# Side-chain changes in a nanobody designed against RraB

Target, ribonuclease E inhibitor RraB from the PVC group: MAGNADRYTRRVNNDLPNDADGDAIRRLINDGADLARPMRIDFHIAAPNERSAETIAQAATHLGYHARTYKDSDDAWTTQCSTRTLLTYQTVIAIQAELHALAEPHDGYIDGWGSFGNHQAD

Starting nanobody (VHH): EVQLVESGGGLVQPGGSLRLSCVGSGRTDSIAITGWYRQAPGQEPEFLARILANGSTNYADSVKGRFTISRDLAKSTVYLQMDYLKPEDTAVYYCNAFDLSSLKYAWGQGTQVTVSS

Predicted starting complex, target first:
Amino acid sequence: MAGNADRYTRRVNNDLPNDADGDAIRRLINDGADLARPMRIDFHIAAPNERSAETIAQAATHLGYHARTYKDSDDAWTTQCSTRTLLTYQTVIAIQAELHALAEPHDGYIDGWGSFGNHQAD
Amino acid sequence: EVQLVESGGGLVQPGGSLRLSCVGSGRTDSIAITGWYRQAPGQEPEFLARILANGSTNYADSVKGRFTISRDLAKSTVYLQMDYLKPEDTAVYYCNAFDLSSLKYAWGQGTQVTVSS
């Protein structure tokens, strides 16, 4: 009979939805990420111009994110919001919803997230 | 609708401690993020700490090591333990919560903390 550790492992592997966020987490697990330890997660917000990107960045900083802005290769503006947290599906959904709500009054929208994981030194 | 009430503020000497409470009522089951903020007169609001539903926490550099956010899920309560208080910590302290179902923040009405000898 499987013990509590085996059930936890099965739950993590089986509870991830088959969507973009679940797939991203699966890729991080396959790359050696330790979900029991925090990692830096970068969230990307698309903004229509520099003023909007900077306003969103200031608001995100007031919520406790490290935020910066840049113009990407398509001359579109991005606000990148970073935080160190335990990676769970519910966490990335909640933060994306928060950042989207933050961005929407400034004509921005959440545009994905990524992480380098934590299989290297933190 | 979620309502938040802060308590635990008061007058304390420099170097002292206080524990603030943020009690939630109403539909608290979809609260994803709870945070603590403060505002001194004539100043912009300042983020202090937050706790996510998974238990992860973040702190502003200005309070890291002195303030601790924690929670008691059974009581729908989030705490801010404040140690080694300084006069510059004097402010009205607020909690907020981001509700995943409404995609809006709820804010408490604030509790005054005064650090003075």
């Amino acid at each position: 009979m499987a013990g509590n550790a085996d059930r936890y492992t099965r739950r993590v592997n089986n509870d991830l939805p088959n969507d973009a966020d679940g797939d991203a987490i699966r890729r991080l697990i396959n790359d050696g990420a330790d979900l029991a330890r925090p990692m830096r997660i970068d969230f990307h917000i698309a903004a229509p111009n520099e003023r909007s990107a900077e306003t969103i960045a200031q608001a995100a900083t007031h919520l406790g994110y490290h935020a910066r802005t840049y113009k990407d290769s398509d001359d579109a503006w991005t606000t990148q919001c970073s935080t160190r947290t335990l990676l769970t599906y519910q966490t990335v959904i909640a933060i994306q919803a928060e950042l989207h709500a933050l961005a929407e009054p400034h004509d921005g929208y959440i545009d994905g997230w990524g992480s380098f994981g934590n299989h290297q030194a933190d | 609708e979620v309502q938040l009430v802060e308590s635990g503020g008061g007058l304390v000497q420099p170097g002292g401690s206080l524990r603030l409470s943020c009690v939630g009522s109403g539909r608290t089951d979809s609260i994803a993020i709870t945070g603590w903020y403060r505002q001194a007169p004539g100043q912009e609001p300042e983020f202090l700490a937050r706790i996510l539903a998974n238990g992860s926490t973040n702190y502003a550099d200005s309070v890291k090591g002195r303030f601790t956010i924690s929670r008691d899920l059974a009581k729908s309560t989030v705490y801010l333990q404040m140690d080694y208080l300084k006069p510059e910590d004097t402010a009205v302290y607020y909690c907020n919560a981001f509700d995943l179902s409404s995609l809006k923040y709820a804010w408490g009405q604030g509790t005054q903390v005064t650090v003075s000898s």

The site on the target combines helical residues, including L63, T91, I95, A97, E98 and A101, with a strand at T83 to T85 and neighbouring loops. In the starting design, binder framework residues Y37 and F47 cover target L63. CDR2 reaches the strand and target T91, and all three CDRs meet at target E98. Numbering is sequential along each chain and follows no antibody scheme.

All structures and binding effects described here are computed, not measured. Each mutant is made from and compared with the reference, the best design up to that point.

## F98L

Binder F98, in CDR3, rests against target A97, E98 and A101. With leucine in its place, the mutant ranks far worse than the starting design. No reliable binding arrangement emerges. Leucine is also hydrophobic, but it probably covers this stretch of helix less well than a flat ring does.

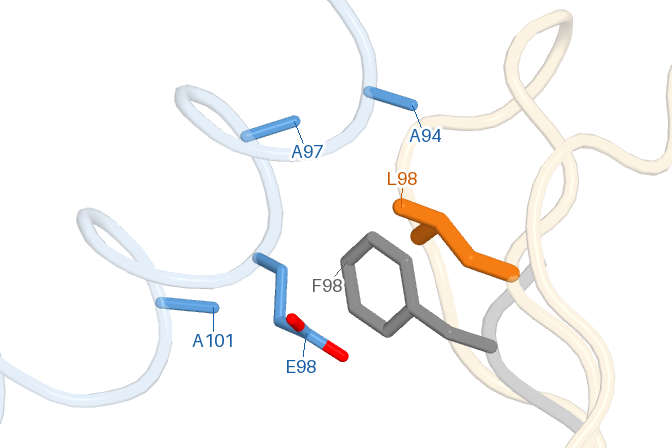
F98L beside target A94, A97, E98 and A101, with the old side chain in gray, the new one in orange and target residues in blue. Dashes in these pictures mark polar contacts in a single prediction; a bond that most other predictions lack is treated as absent in the text.

## F98S

Serine replaces the same ring, putting a small polar group opposite target A97, E98 and A101. The change is predicted to diminish binding greatly. The nanobody has no well-defined placement, plausibly because serine offers the target's alanines little nonpolar surface.

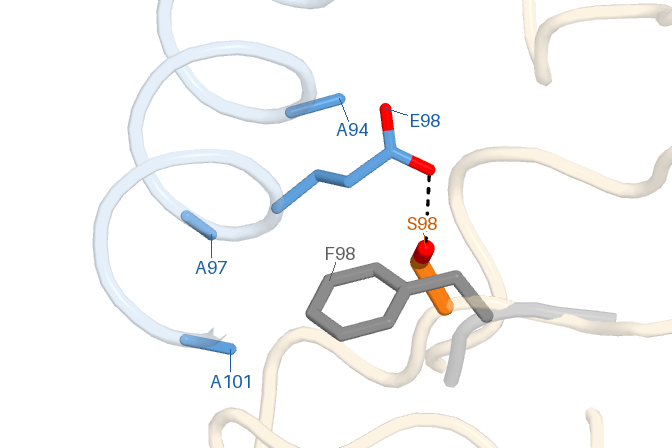
F98S with target A94, A97, E98 and A101.

## I33Y/F98R

Binder I33, in CDR1, lies against target E98, which binder F98 touches along with A97 and A101. With tyrosine and arginine at these positions, the modelled interaction gets much weaker. Arginine could in principle pair with the glutamate, but the complex is too uncertain to show this. Losing the ring may be explanation enough, although the effect of I33Y cannot be separated.

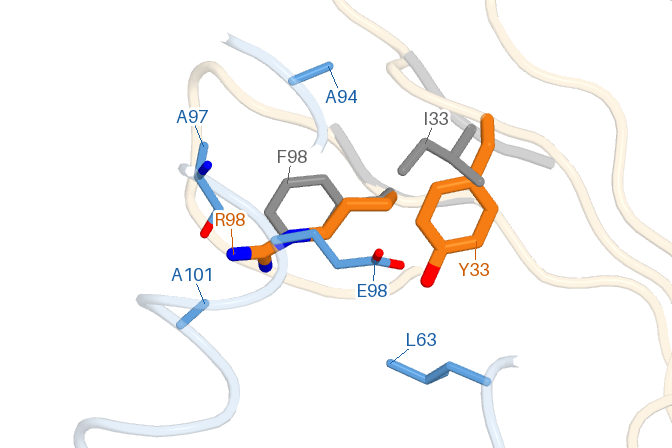
I33Y/F98R laid onto the earlier design's pose, with target L63, A94, A97, E98 and A101.

## T57P/L103R

Binder T57, in CDR2, has no lasting contact with the target, while L103, in CDR3, only grazes target A97 and A101. This mutant ranks better and becomes the reference, so both changes are carried forward.

R103 now lies against target A97. Elsewhere, binder R50 gains a hydrogen bond to the backbone of target L63, and target T85 picks up packing from binder L52 and a hydrogen bond from binder N54. P57 still makes no steady contact, but its restricted backbone may help shape CDR2. Either change, or both, could account for the gain.

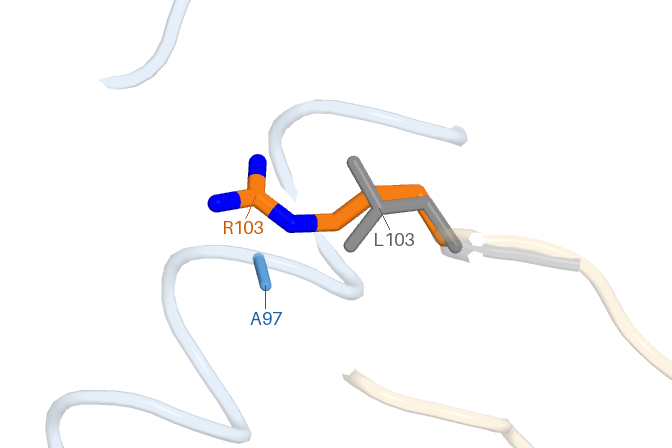
L103R with target A97.

## S56N

Binder S56, here changed to asparagine, sits in CDR2 just within reach of target T85 and L86. Predicted binding is essentially unchanged, and the reference keeps serine. N56 forms a hydrogen bond to target T85 and leans on L86. Such a bond may only repay the cost of taking polar groups out of water.

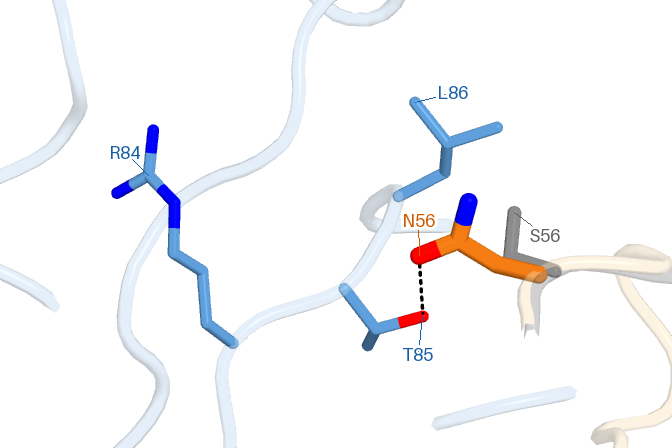
S56N with target R84, T85 and L86.

## F98Y

Tyrosine adds a hydroxyl to the binder ring that covers target A97, E98 and A101. The mutant ranks far worse.

Y98 still touches target A97 and E98 and forms a hydrogen bond to the A97 backbone, but the A101 contact disappears. Binder S56 also gains a hydrogen bond to target T85, and binder L100 meets target A94. These additions do not explain so large a loss. Possibly the hydroxyl displaces the ring from its preferred seat.

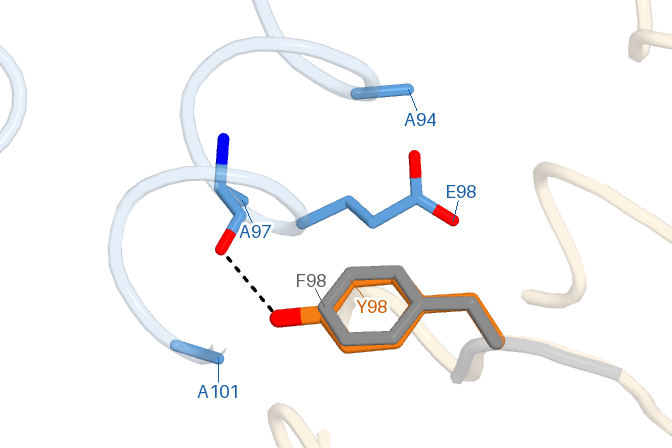
F98Y with target A94, A97, E98 and A101.

## R50I

Binder R50, in CDR2, forms a salt bridge with target E98 and hydrogen bonds to target Y65 and the L63 backbone. Substituting isoleucine is predicted to diminish binding sharply. No dependable model of the complex results, likely because a short, uncharged side chain can supply none of these polar interactions.

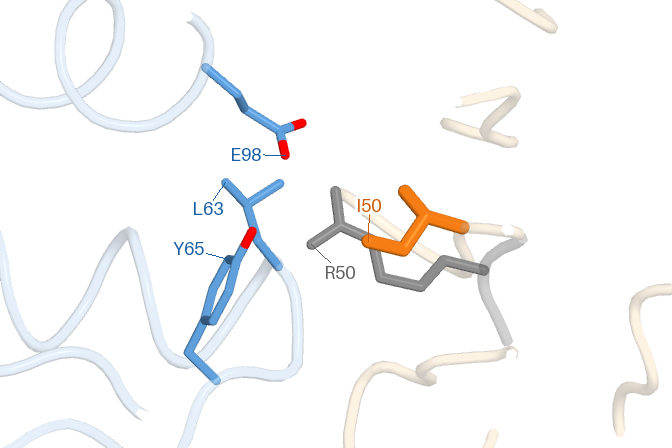
R50I with target L63, Y65 and E98.

## F98N

Asparagine takes the place of the binder phenylalanine that spans target A97, E98 and A101. The modelled interaction becomes far weaker, and the nanobody's position is unresolved. Like serine, a small amide seems a poor substitute for a broad nonpolar face.

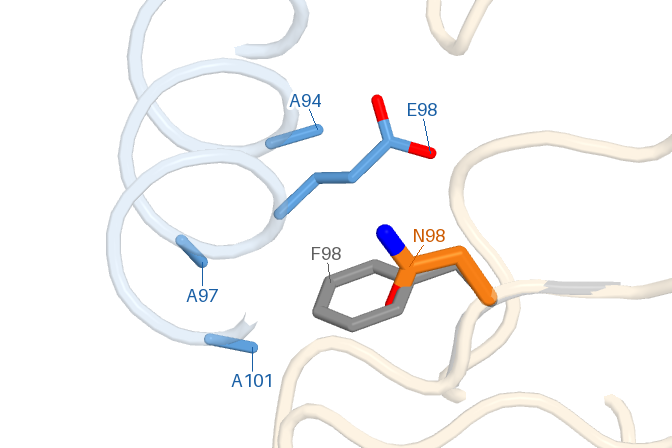
F98N laid onto the earlier design's pose, with target A94, A97, E98 and A101.

## Y105P

Binder Y105, in CDR3, touches target L63 and E98 and forms a hydrogen bond to the latter. Proline here is predicted to boost binding, and it joins T57P/L103R in the reference.

P105 has no persistent contact with the target, but binder Y37 gains a hydrogen bond to the backbone of target L63. Removing the bulky tyrosine may let the framework settle closer, or proline may favor a useful CDR3 shape. A residue that makes contacts is thus not necessarily the best occupant of its position.

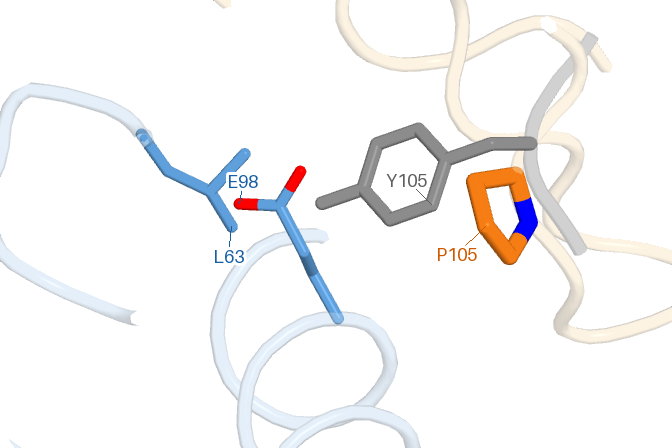
Y105P with target L63 and E98.

## A32P/F98N

Proline replaces binder A32, a CDR1 residue that brushes target A94, while asparagine replaces the ring lying on target A97, E98 and A101. The pair ranks far worse and yields no trustworthy contacts. F98N alone has a similar effect in an earlier reference, so little can be concluded about A32P.

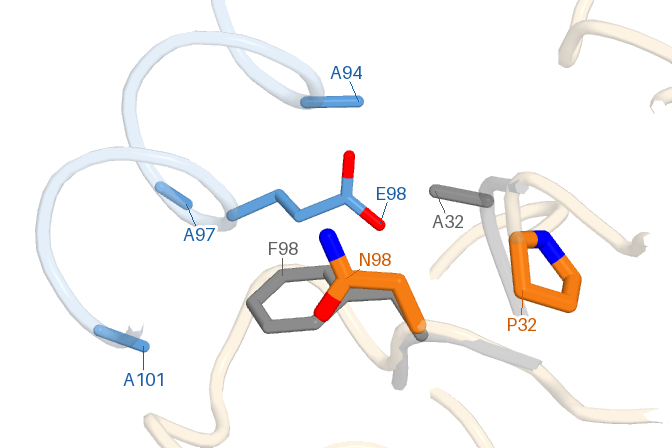
A32P/F98N laid onto the earlier design's pose, with target A94, A97, E98 and A101.

## N54T

Binder N54, in CDR2, forms hydrogen bonds to target T85 and the L86 backbone, and its own backbone bonds to target T91. Threonine makes the modelled interaction much weaker, leaving no clear binding mode. Although polar, it is shorter and branches near the backbone, so it probably cannot reproduce the amide's geometry.

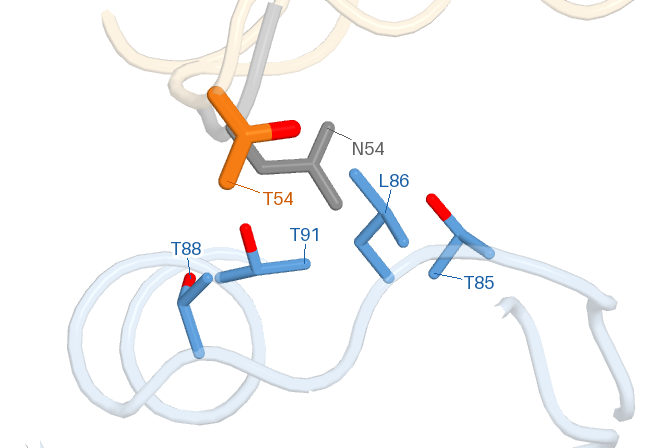
N54T laid onto the earlier design's pose, with target T85, L86, T88 and T91.

## T34A/F98L

Binder T34, in CDR1, does not consistently touch the target, whereas F98 covers target A97, E98 and A101. Changing them to alanine and leucine is predicted to diminish binding severely. The complex is again poorly defined. F98L is the likely cause, given its effect alone, and T34A does not rescue it.

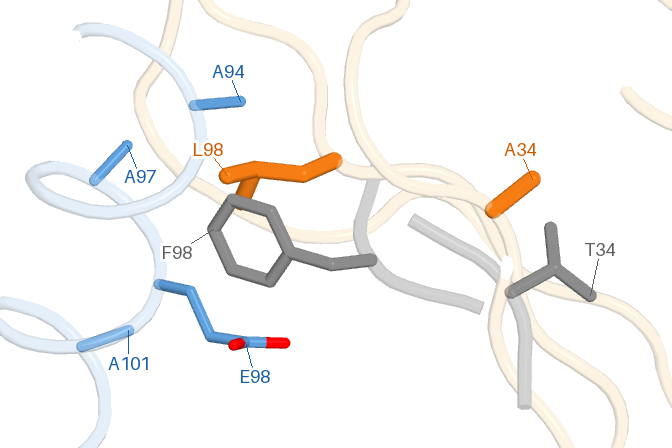
T34A/F98L with target A94, A97, E98 and A101.

## N54L

Leucine replaces the binder asparagine that is hydrogen-bonded to target T85, L86 and T91. The mutant ranks far worse and cannot be placed reliably on the target. Leucine is of roughly similar size, but its side chain cannot form hydrogen bonds. Together with N54T, this suggests a need for the amide itself, or for a loop conformation that asparagine adopts more easily.

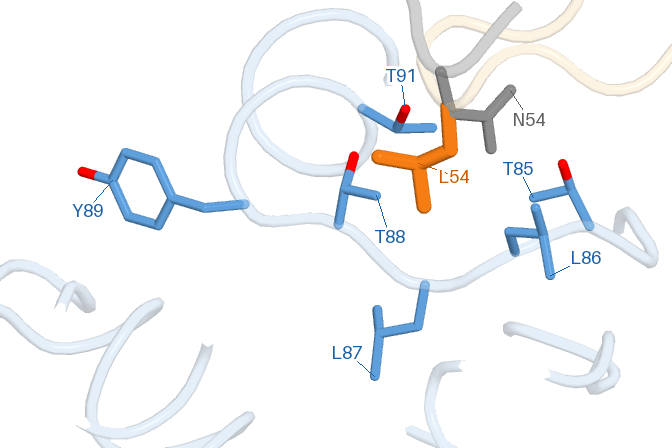
N54L laid onto the earlier design's pose, with target T85 to Y89 and T91.

## R50M

In the current reference, binder R50 bonds to the backbone of target L63, rests on Y65 and pairs with E98. The modelled interaction is far weaker with methionine, and no settled arrangement is found. A long, flexible side chain fails as isoleucine does, which points to arginine's charge and hydrogen-bond donors as the important features.

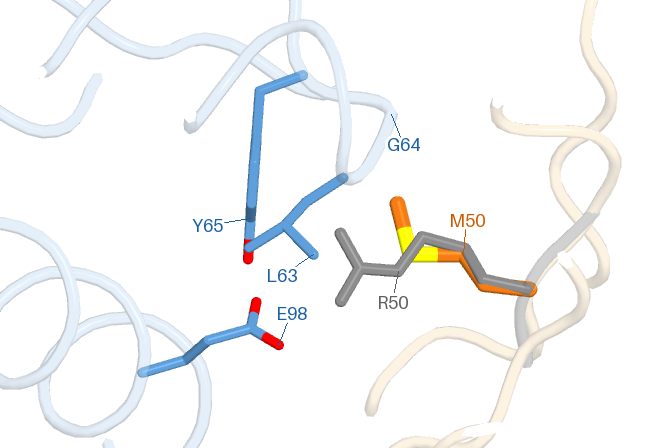
R50M laid onto the earlier design's pose, with target L63, G64, Y65 and E98.

## L52I

Binder L52, in CDR2, sits against target T85 and T91. Its isomer isoleucine ranks better, and the change is added to the reference.

I52 contacts target T91 and I95, while binder I33 gives up its contact with I95. Binder N54 also switches partners: it loses its bonds to target T85 and L86, lies against T88, and forms hydrogen bonds to T88 and Q90. Branching closer to the backbone may fit the helix surface better and reposition the neighbouring part of CDR2.

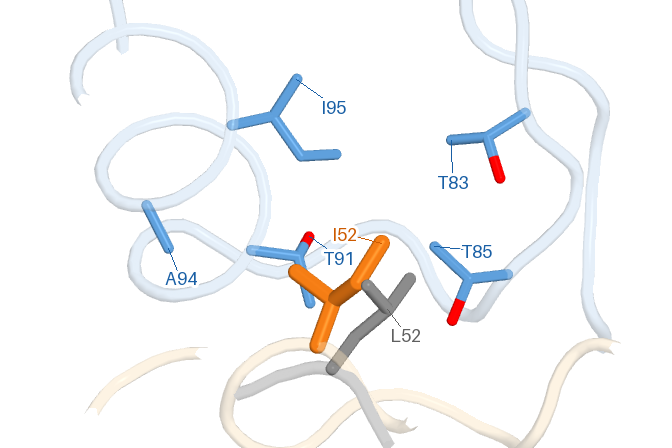
L52I with target T83, T85, T91, A94 and I95.

## I52L/F98L

Leucine replaces both binder I52, which touches target T91 and I95, and binder F98, which touches target A97, E98 and A101. Predicted binding falls steeply, with no credible pose to inspect. The mutant undoes a favorable change and repeats an unfavorable one, so both probably contribute.

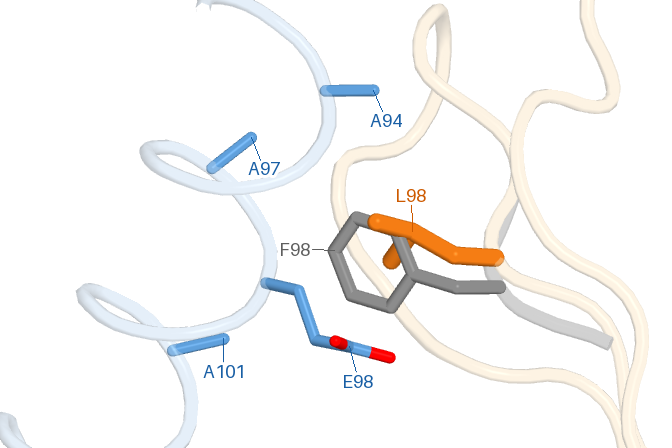
F98L with target A94, A97, E98 and A101.

## G55W

Binder G55, in CDR2, makes only glancing contact with target T85, L86 and T91. Tryptophan here ranks worse, and the reference keeps glycine.

W55 rests on target L86, binder I33 regains target I95, and binder N58 gains a hydrogen bond to target T83. However, binder N54 loses its contacts with target T88 and Q90. The large side chain, or the loss of glycine's backbone freedom, may distort the loop at a cost that the new contacts do not cover.

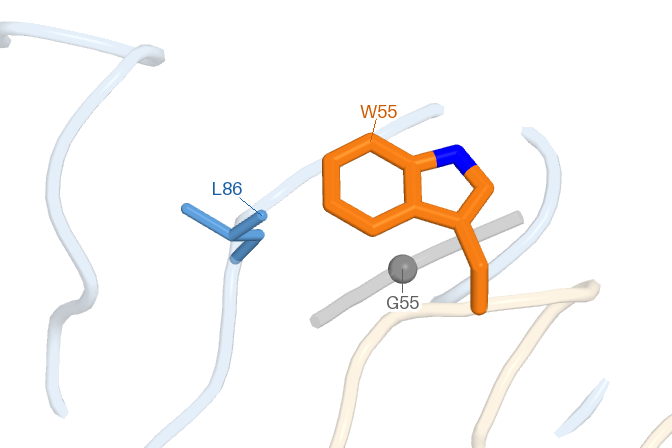
G55W with target L86, the old binder laid onto the new pose.

## T57P/L103R/Y105P/L52I

The best design overall carries these four changes: EVQLVESGGGLVQPGGSLRLSCVGSGRTDSIAITGWYRQAPGQEPEFLARIIANGSPNYADSVKGRFTISRDLAKSTVYLQMDYLKPEDTAVYYCNAFDLSSRKPAWGQGTQVTVSS

It ranks far better than the starting design, and its predicted interface is well defined.

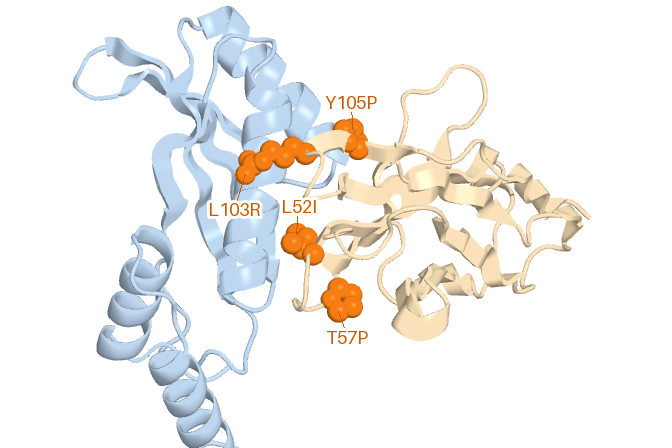
The whole final complex, with the target in pale blue, the binder in pale orange and side chains that differ from the start as orange spheres.

## What the predictions favor against RraB

Three binder positions appear to carry the interface. At 98, the predictions favor phenylalanine against target A97, E98 and A101. At 50, they favor arginine, whose positive group pairs with target E98 and bonds to Y65. At 54, they favor asparagine, which in the final design bonds to target T88 and Q90. Binder Y37 and F47 cover target L63, and binder N58 bonds to the backbone of target R84, although no mutant tests these three.

The predicted gains come from around these anchors: isoleucine at binder 52 against target T91 and I95, proline at 105, and proline at 57 together with arginine at 103. Neither proline steadily touches the target, which suggests that loop shape matters alongside direct contact.

The changes to avoid in the binder are aliphatic or polar replacements at 98, even tyrosine, uncharged hydrophobic residues at 50, threonine or leucine at 54, and tryptophan in place of G55. Overall, the predictions favor keeping the ring, the salt bridge and the amide well seated over simply adding contacts.